# Shaping a minibinder against a Fur family regulator

A histidine near the end of a beta strand marks this site on a Fur family transcriptional regulator from Eubacteriales. A 64-residue minibinder paired with that strand and reached across to a neighboring loop and helix. All structures and binding effects here were computed, not measured.

Target, possibly a single domain: MTRQKALILEIMRQQRPQHLTADEIFCHARQQMPHIARGTVYRNLKLMERDGEVAHLEMAGGPDRYDCNPIPHGHLLCDGCGELTDLPVVGLIREVEAAIGTEVRGYTLTIHYLCPHCRAKNAQ

Starting binder: QSRARITLILDLPDGRAEVVVTAASDDITDRDFTAERPDDKPLSMRFIAQDDGTLKIEATPIEQ

The two are predicted to dock like this:
Amino acid sequence: MTRQKALILEIMRQQRPQHLTADEIFCHARQQMPHIARGTVYRNLKLMERDGEVAHLEMAGGPDRYDCNPIPHGHLLCDGCGELTDLPVVGLIREVEAAIGTEVRGYTLTIHYLCPHCRAKNAQ
Amino acid sequence: QSRARITLILDLPDGRAEVVVTAASDDITDRDFTAERPDDKPLSMRFIAQDDGTLKIEATPIEQ
């Protein structure tokens, strides 16, 4: 494990439960490695995604985020503040494979809601 | 206003497929949802909250 890769994973774990963007990871990494290049962080995230060490979360309406949790799971997304929270999921791949008759290699599951904090603000 | 919306994308052998999920009621807990696939094989999906905080999924093909 390279020094840069180890730092990126440590940042992601320390910032849990947040799901950071690549740019946020870079900002944290620069605090510990002031000369780290932005491209180095982006390339490491791409390699870690390829190797199954992080998940790349595609986001509508904002920058993509990254998840170091290796267990398949869904996410809760607050439409008010954008906070993304892990949601443990069981049975999705098995049930969908049985229902549609084809292999499911993976999934992205996002449930949109309004978190209690944003509900209290009631901006809608 | 507080009605949940669900985005589900499947990674299939021939590409990614978005499943459009429409809530059958105003509450996402152990409620039935109808999900549609782009390939004309609709699913009935249930999203069942468990006591331990996990979400259990059940899926059944809808007869046409």
């Amino acid at each position: 494990m390279t020094r840069q890769k180890a730092l990126i994973l440590e940042i992601m774990r320390q910032q849990r439960p947040q799901h950071l963007t690549a740019d946020e990871i870079f900002c944290h990494a620069r605090q510990q490695m002031p000369h780290i290049a932005r491209g180095t962080v982006y390339r490491n995230l791409k390699l870690m995604e390829r190797d199954g060490e992080v998940a790349h979360l595609e986001m509508a309406g904002g920058p993509d985020r990254y998840d170091c949790n290796p267990i398949p799971h869904g996410h809760l997304l607050c439409d008010g503040c954008g906070e993304l929270t892990d949601l443990p999921v069981v049975g999705l791949i098995r049930e969908v494979e049985a229902a549609i008759g084809t292999e499911v290699r993976g999934y992205t599951l996002t449930i949109h809601y309004l978190c209690p904090h944003c509900r209290a603000k009631n901006a809608q | 206003q507080s009605r949940a919306r669900i985005t589900l994308i499947l990674d299939l052998p021939d590409g990614r497929a978005e499943v459009v999920v429409t809530a059958a009621s105003d509450d996402i807990t152990d409620r039935d949802f109808t999900a549609e696939r782009p390939d004309d094989k609709p699913l009935s999906m249930r999203f069942i909250a468990q006591d331990d905080g996990t979400l259990k999924i059940e899926a059944t093909p809808i007869e046409q």

Each round changed the current lead, initially the starting binder, and was compared with it.

## The paired strands and the helix beside them

Round one put arginine in place of the binder's Leu55 and tryptophan in place of Glu58. Leu55 had touched target Leu87 and made backbone hydrogen bonds to Pro88 and Val90, while Glu58 grazed Glu95. The predicted complex was far looser, with no reliable binding arrangement. A charge in this nonpolar patch was a plausible cause, though the tryptophan could have contributed.

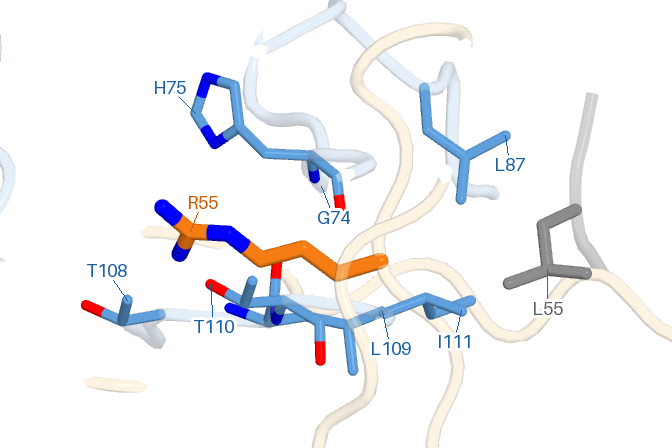
Arginine in place of Leu55, overlaid on the starting pose near target Leu87, Leu109 and Ile111, with the old side chain gray, the new orange and the target blue. Each close-up shows one of several predicted models, with close polar atoms joined by dashes; the text counts only contacts that most of the models share.

Round two put isoleucine in place of Leu10, which touched target Val96, and phenylalanine in place of Leu12, which touched Val104. This variant was predicted to bind more favorably, and it became the current lead. Both new residues contacted Val96 and Val104, and Phe12 also reached Ile100 and Thr102. Together they probably filled this hydrophobic surface better.

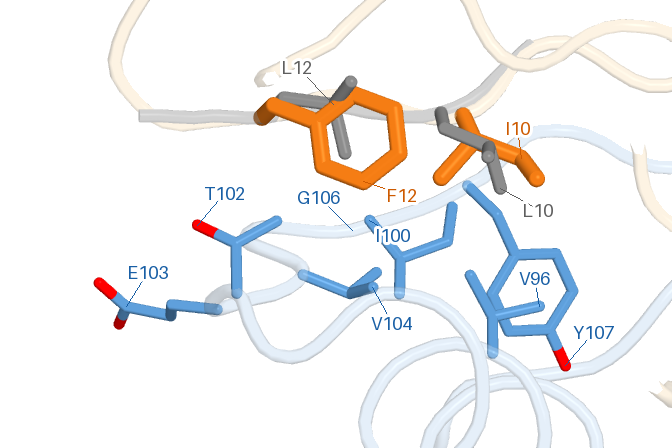
Isoleucine in place of Leu10 and phenylalanine in place of Leu12, near target Val96, Ile100, Thr102 and Val104.

Round three put isoleucine in place of Thr7, which hydrogen-bonded to target His112 and the Thr110 backbone, and threonine in place of Met45, which had no lasting target contact. With both present, the predicted hold loosened. Ile7 kept the backbone bond but merely rested against His112, and binder Arg5 lost its salt bridge to target Asp79. Either change could have been responsible.

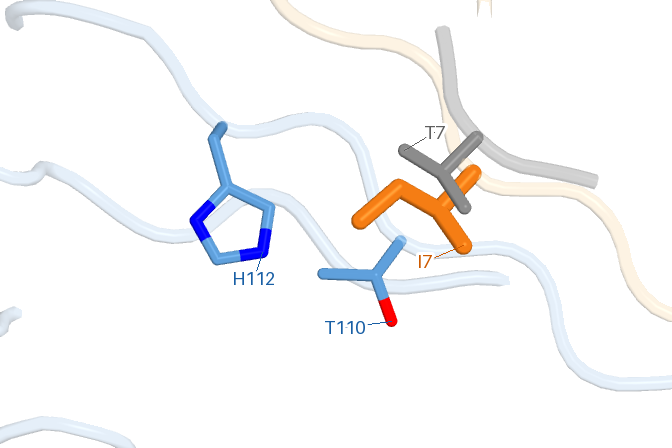
Isoleucine in place of Thr7, beside target Thr110 and His112.

Round four put lysine in place of Pro13, which touched target Glu103 and Arg105, and leucine in place of Ala59, which lay against Glu95 and hydrogen-bonded to it through the backbone. Computed binding strength shrank sharply, and the binder's position became uncertain. Leucine may have crowded the helix, or the binder's loop may have needed proline's rigidity.

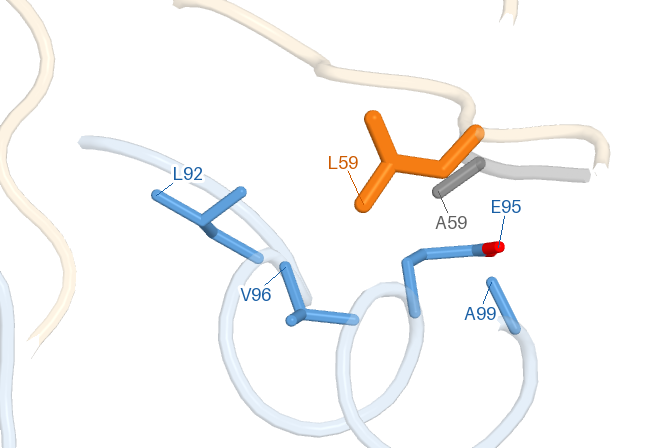
Leucine in place of Ala59, near target Leu92, Glu95, Val96 and Ala99.

Round five put threonine in place of Ile9, a backbone partner of target Thr108. The modelled complex was about as tight as the current lead's, and the change was dropped. The pairing survived, as expected for bonds that do not involve the side chain.

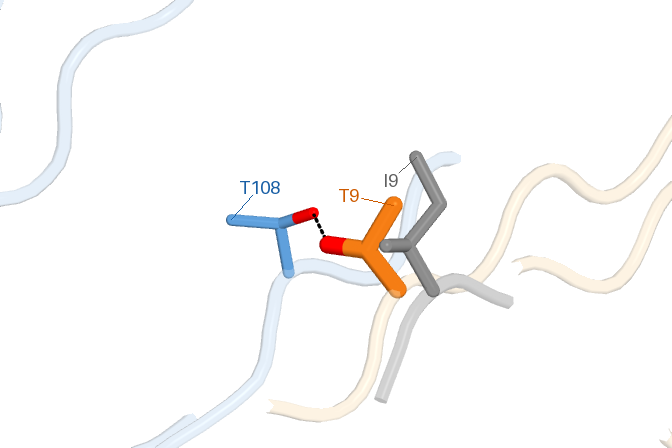
Threonine in place of Ile9, opposite target Thr108.

Round six put valine in place of Ile57, which touched target Val89 and Leu92 and paired with the Val90 backbone. The variant was predicted to bind about as favorably and was set aside. Valine lost only Val89 among those partners, suggesting that this contact was dispensable.

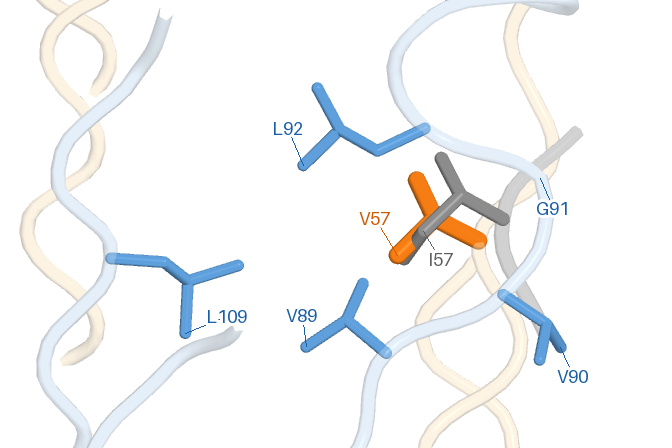
Valine in place of Ile57, near target Val89, Val90 and Leu92.

Round seven put leucine in place of Ala35, which had no persistent target contact, and tyrosine in place of Arg37, which brushed target Ile100 and Thr102. The predicted grip held roughly steady, and neither was kept. Leu35 found no partner and Tyr37 only skimmed Ile100, apparently adding little.

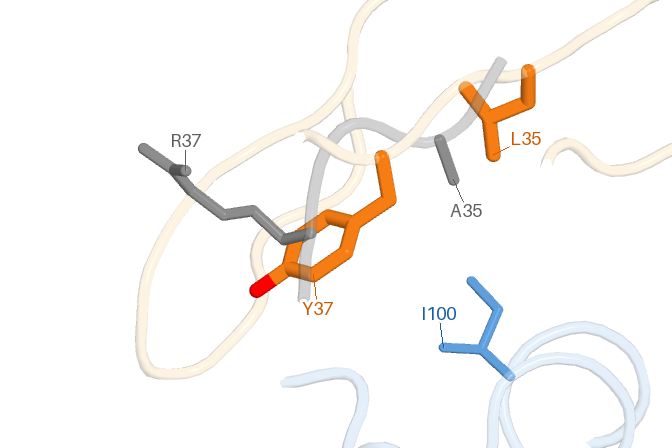
Tyrosine in place of Arg37 and leucine in place of Ala35, with target Ile100.

Round eight put arginine in place of Phe12, which nestled among target Val96, Ile100, Thr102 and Val104. Predicted affinity fell steeply, and no convincing complex emerged. This lone change suggested that the patch could not accommodate a charged group instead of a nonpolar ring.

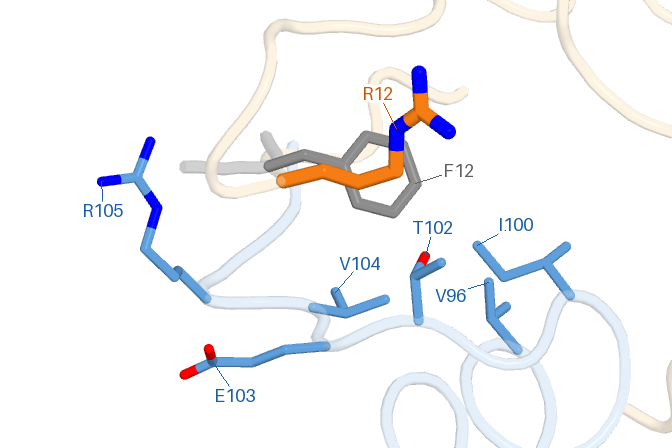
Arginine in place of Phe12, among target Val96, Ile100, Thr102 and Val104.

## Around the histidine and across the interface

Round nine put glutamine in place of Ser25, a binder loop residue with no regular target contact. The complex was predicted to be tighter, making this the current lead. Gln25 lay against target Tyr113 and hydrogen-bonded to the Leu114 backbone, probably because its longer side chain spanned the gap. The computed gain came despite losing the Arg5 salt bridge and the Thr7 hydrogen bond to target His112.

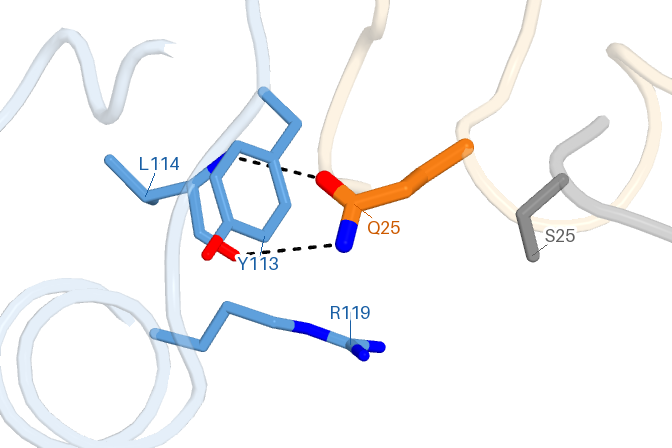
Glutamine in place of Ser25, near target Tyr113, Leu114 and Arg119.

Round ten put serine in place of Arg5, which touched and hydrogen-bonded to target His112, and valine in place of Ile57, still against Val89 and Leu92. Modelled binding was more favorable, and both were carried forward. Ser5 kept only its backbone pairing, and Val57 again lost Val89. Meanwhile, binder Ala4 gained contact with target Tyr113, and Ile6 and Leu55 with Leu109. Valine alone had been neutral in an earlier lead, so serine was the likelier contributor, perhaps letting the strand settle closer.

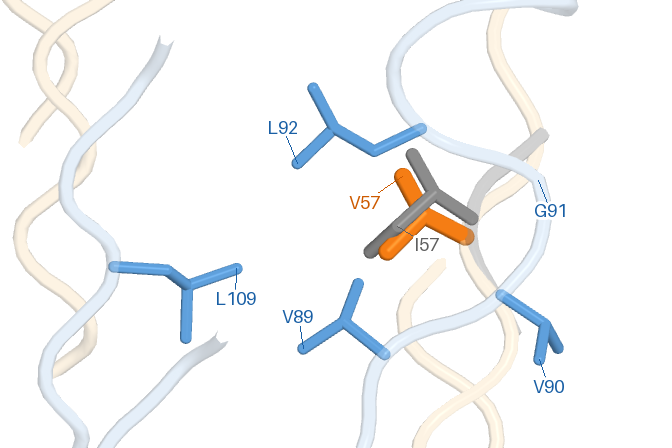
Valine in place of Ile57, beside target Val89, Val90, Leu92 and Leu109.

Round eleven put valine in place of Ala4, against target Tyr113, and leucine in place of Ala59, against Glu95. The computed hold loosened greatly. Both kept their partners and Leu59 added Val96, but binder Ile6, Leu43 and Leu55 lost contacts with target Leu109, Ile100 and Ile111, respectively. Extra bulk at either position may have pried the surfaces apart.

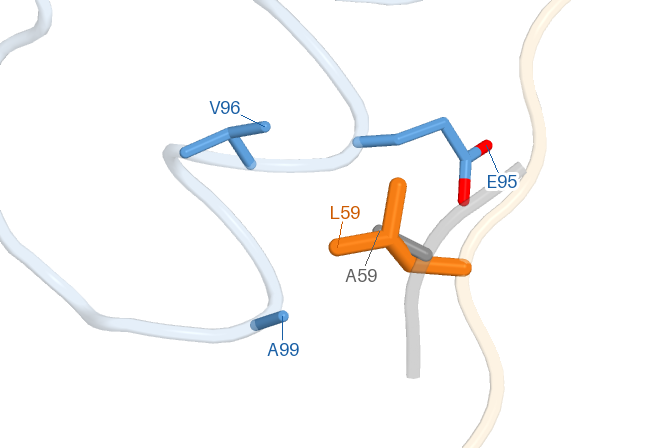
Leucine in place of Ala59, against target Glu95, Val96 and Ala99.

## The edges of the site

Round twelve put arginine in place of Gly53, at the fringe of target Leu87 and Pro88, and valine in place of Thr54, against Pro88 and Val90. Predicted binding strength was essentially unchanged, and the current lead stayed. Both positions kept the same partners, suggesting a tolerant edge.

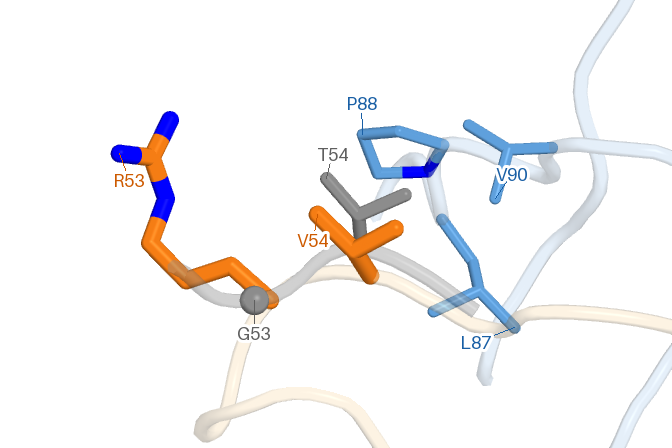
Arginine in place of Gly53 and valine in place of Thr54, near target Leu87, Pro88 and Val90.

Round thirteen put proline in place of Asp26, which formed a salt bridge with target Arg119, and serine in place of Ala59, beside Glu95. The modelled complex was much looser, with no dependable orientation. Proline removed a charge and may have distorted the binder's loop, while serine brought a hydroxyl close to the helix. Their effects could not be separated.

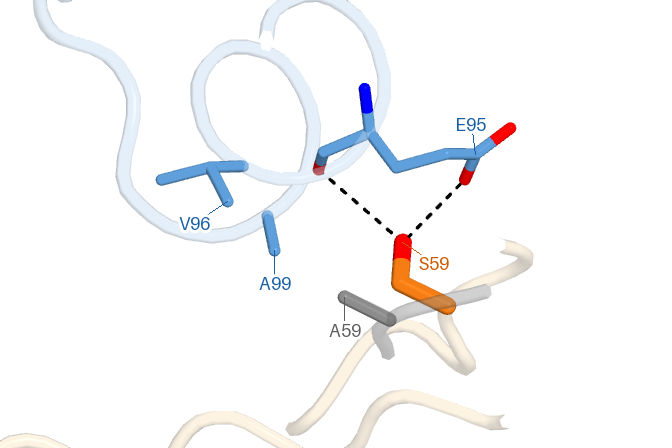
Serine in place of Ala59, near target Glu95, Val96 and Ala99.

Round fourteen put isoleucine in place of Thr7, now pairing only with the target Thr110 backbone, and leucine in place of Arg37, against Ile100. The variant carrying both was predicted to bind more favorably and became the current lead. Ile7 added contact with His112, and Leu37 offered Ile100 a nonpolar partner. Unlike in round three, Thr7 had no side-chain hydrogen bond left to lose and Met45 was intact, either of which might explain the different result.

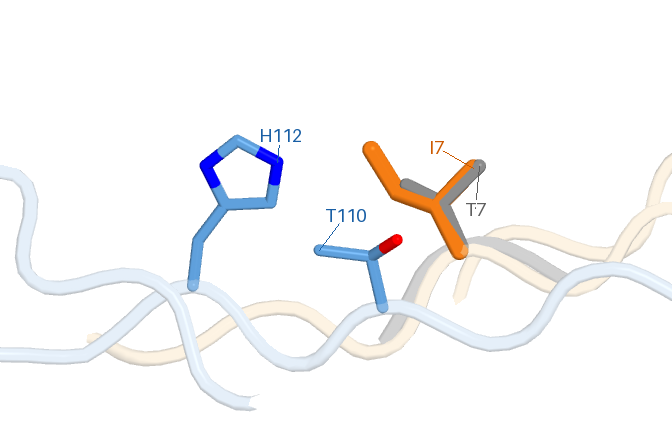
Isoleucine in place of Thr7, next to target Thr110 and His112.

Round fifteen put lysine in place of Pro13, against target Glu103 and Arg105, and isoleucine in place of Pro61, against Ala99. The predicted grip stayed about level, so neither was adopted. Lys13 traded its contacts for a backbone bond to Glu103, and Ile61 still touched Ala99. That lysine was tolerated here pointed toward Leu59 as the problem in round four.

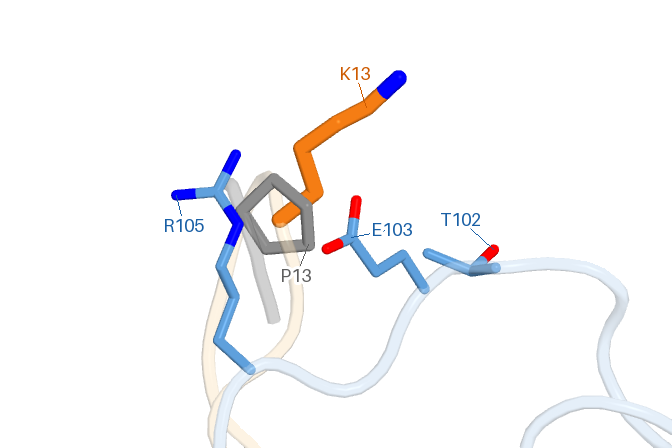
Lysine in place of Pro13, near target Thr102, Glu103 and Arg105.

Round sixteen put aspartate in place of Ala4, against target Tyr113, and tryptophan in place of Phe47, which lightly brushed Leu109. Computed affinity dropped sharply. Both kept those contacts, but binder Ile6 and Leu55 left target Leu109, and Gln25 shifted from Tyr113 toward Arg119. Either the new charge or the larger ring may have displaced the binder.

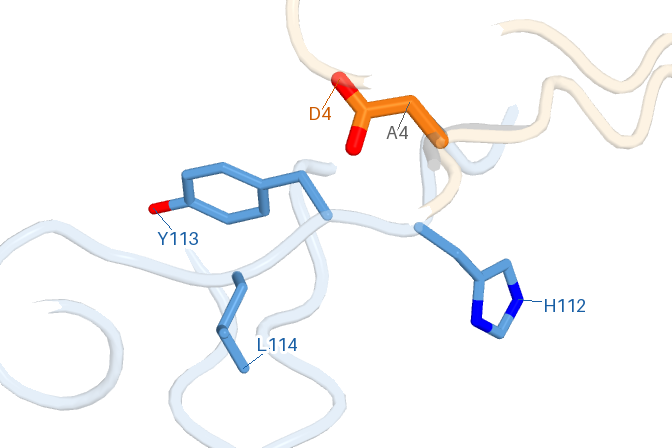
Aspartate in place of Ala4, near target His112, Tyr113 and Leu114.

## What the target wants

The best design came from round fourteen and was predicted to bind far better than the start, with a confidently modelled interface. It carried Ser5, Ile7, Ile10, Phe12, Gln25, Leu37 and Val57.

Final binder: QSRASIILIIDFPDGRAEVVVTAAQDDITDRDFTAELPDDKPLSMRFIAQDDGTLKVEATPIEQ

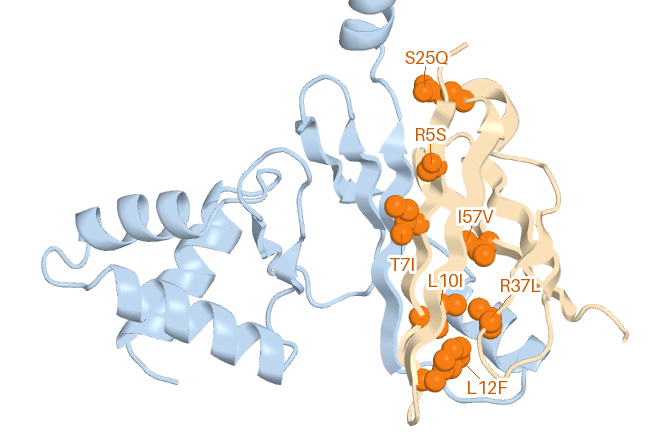
The final complex, with the target pale blue, the binder pale orange and changed side chains as orange spheres.

The predictions favored backbone pairing on both flanks: binder positions 5, 7, 9 and 11 along the target strand from Arg105 to His112, and positions 55 and 57 along Pro88 to Val90. Between them, they favored nonpolar side chains, with binder Ile6, Leu8 and Leu55 around target Leu109, and Ile10, Phe12, Leu37 and Leu43 over the patch formed by Val96, Ile100 and Val104. Near the histidine, the preferred combination was a small residue at binder position 5, isoleucine at 7 and glutamine at 25, reaching the target's Leu114 backbone.

The clearest thing to avoid was arginine at binder position 12, and probably at 55. Alanine remained the safest choice at 4 and 59, since every replacement was predicted to weaken binding greatly, although each came with a second change.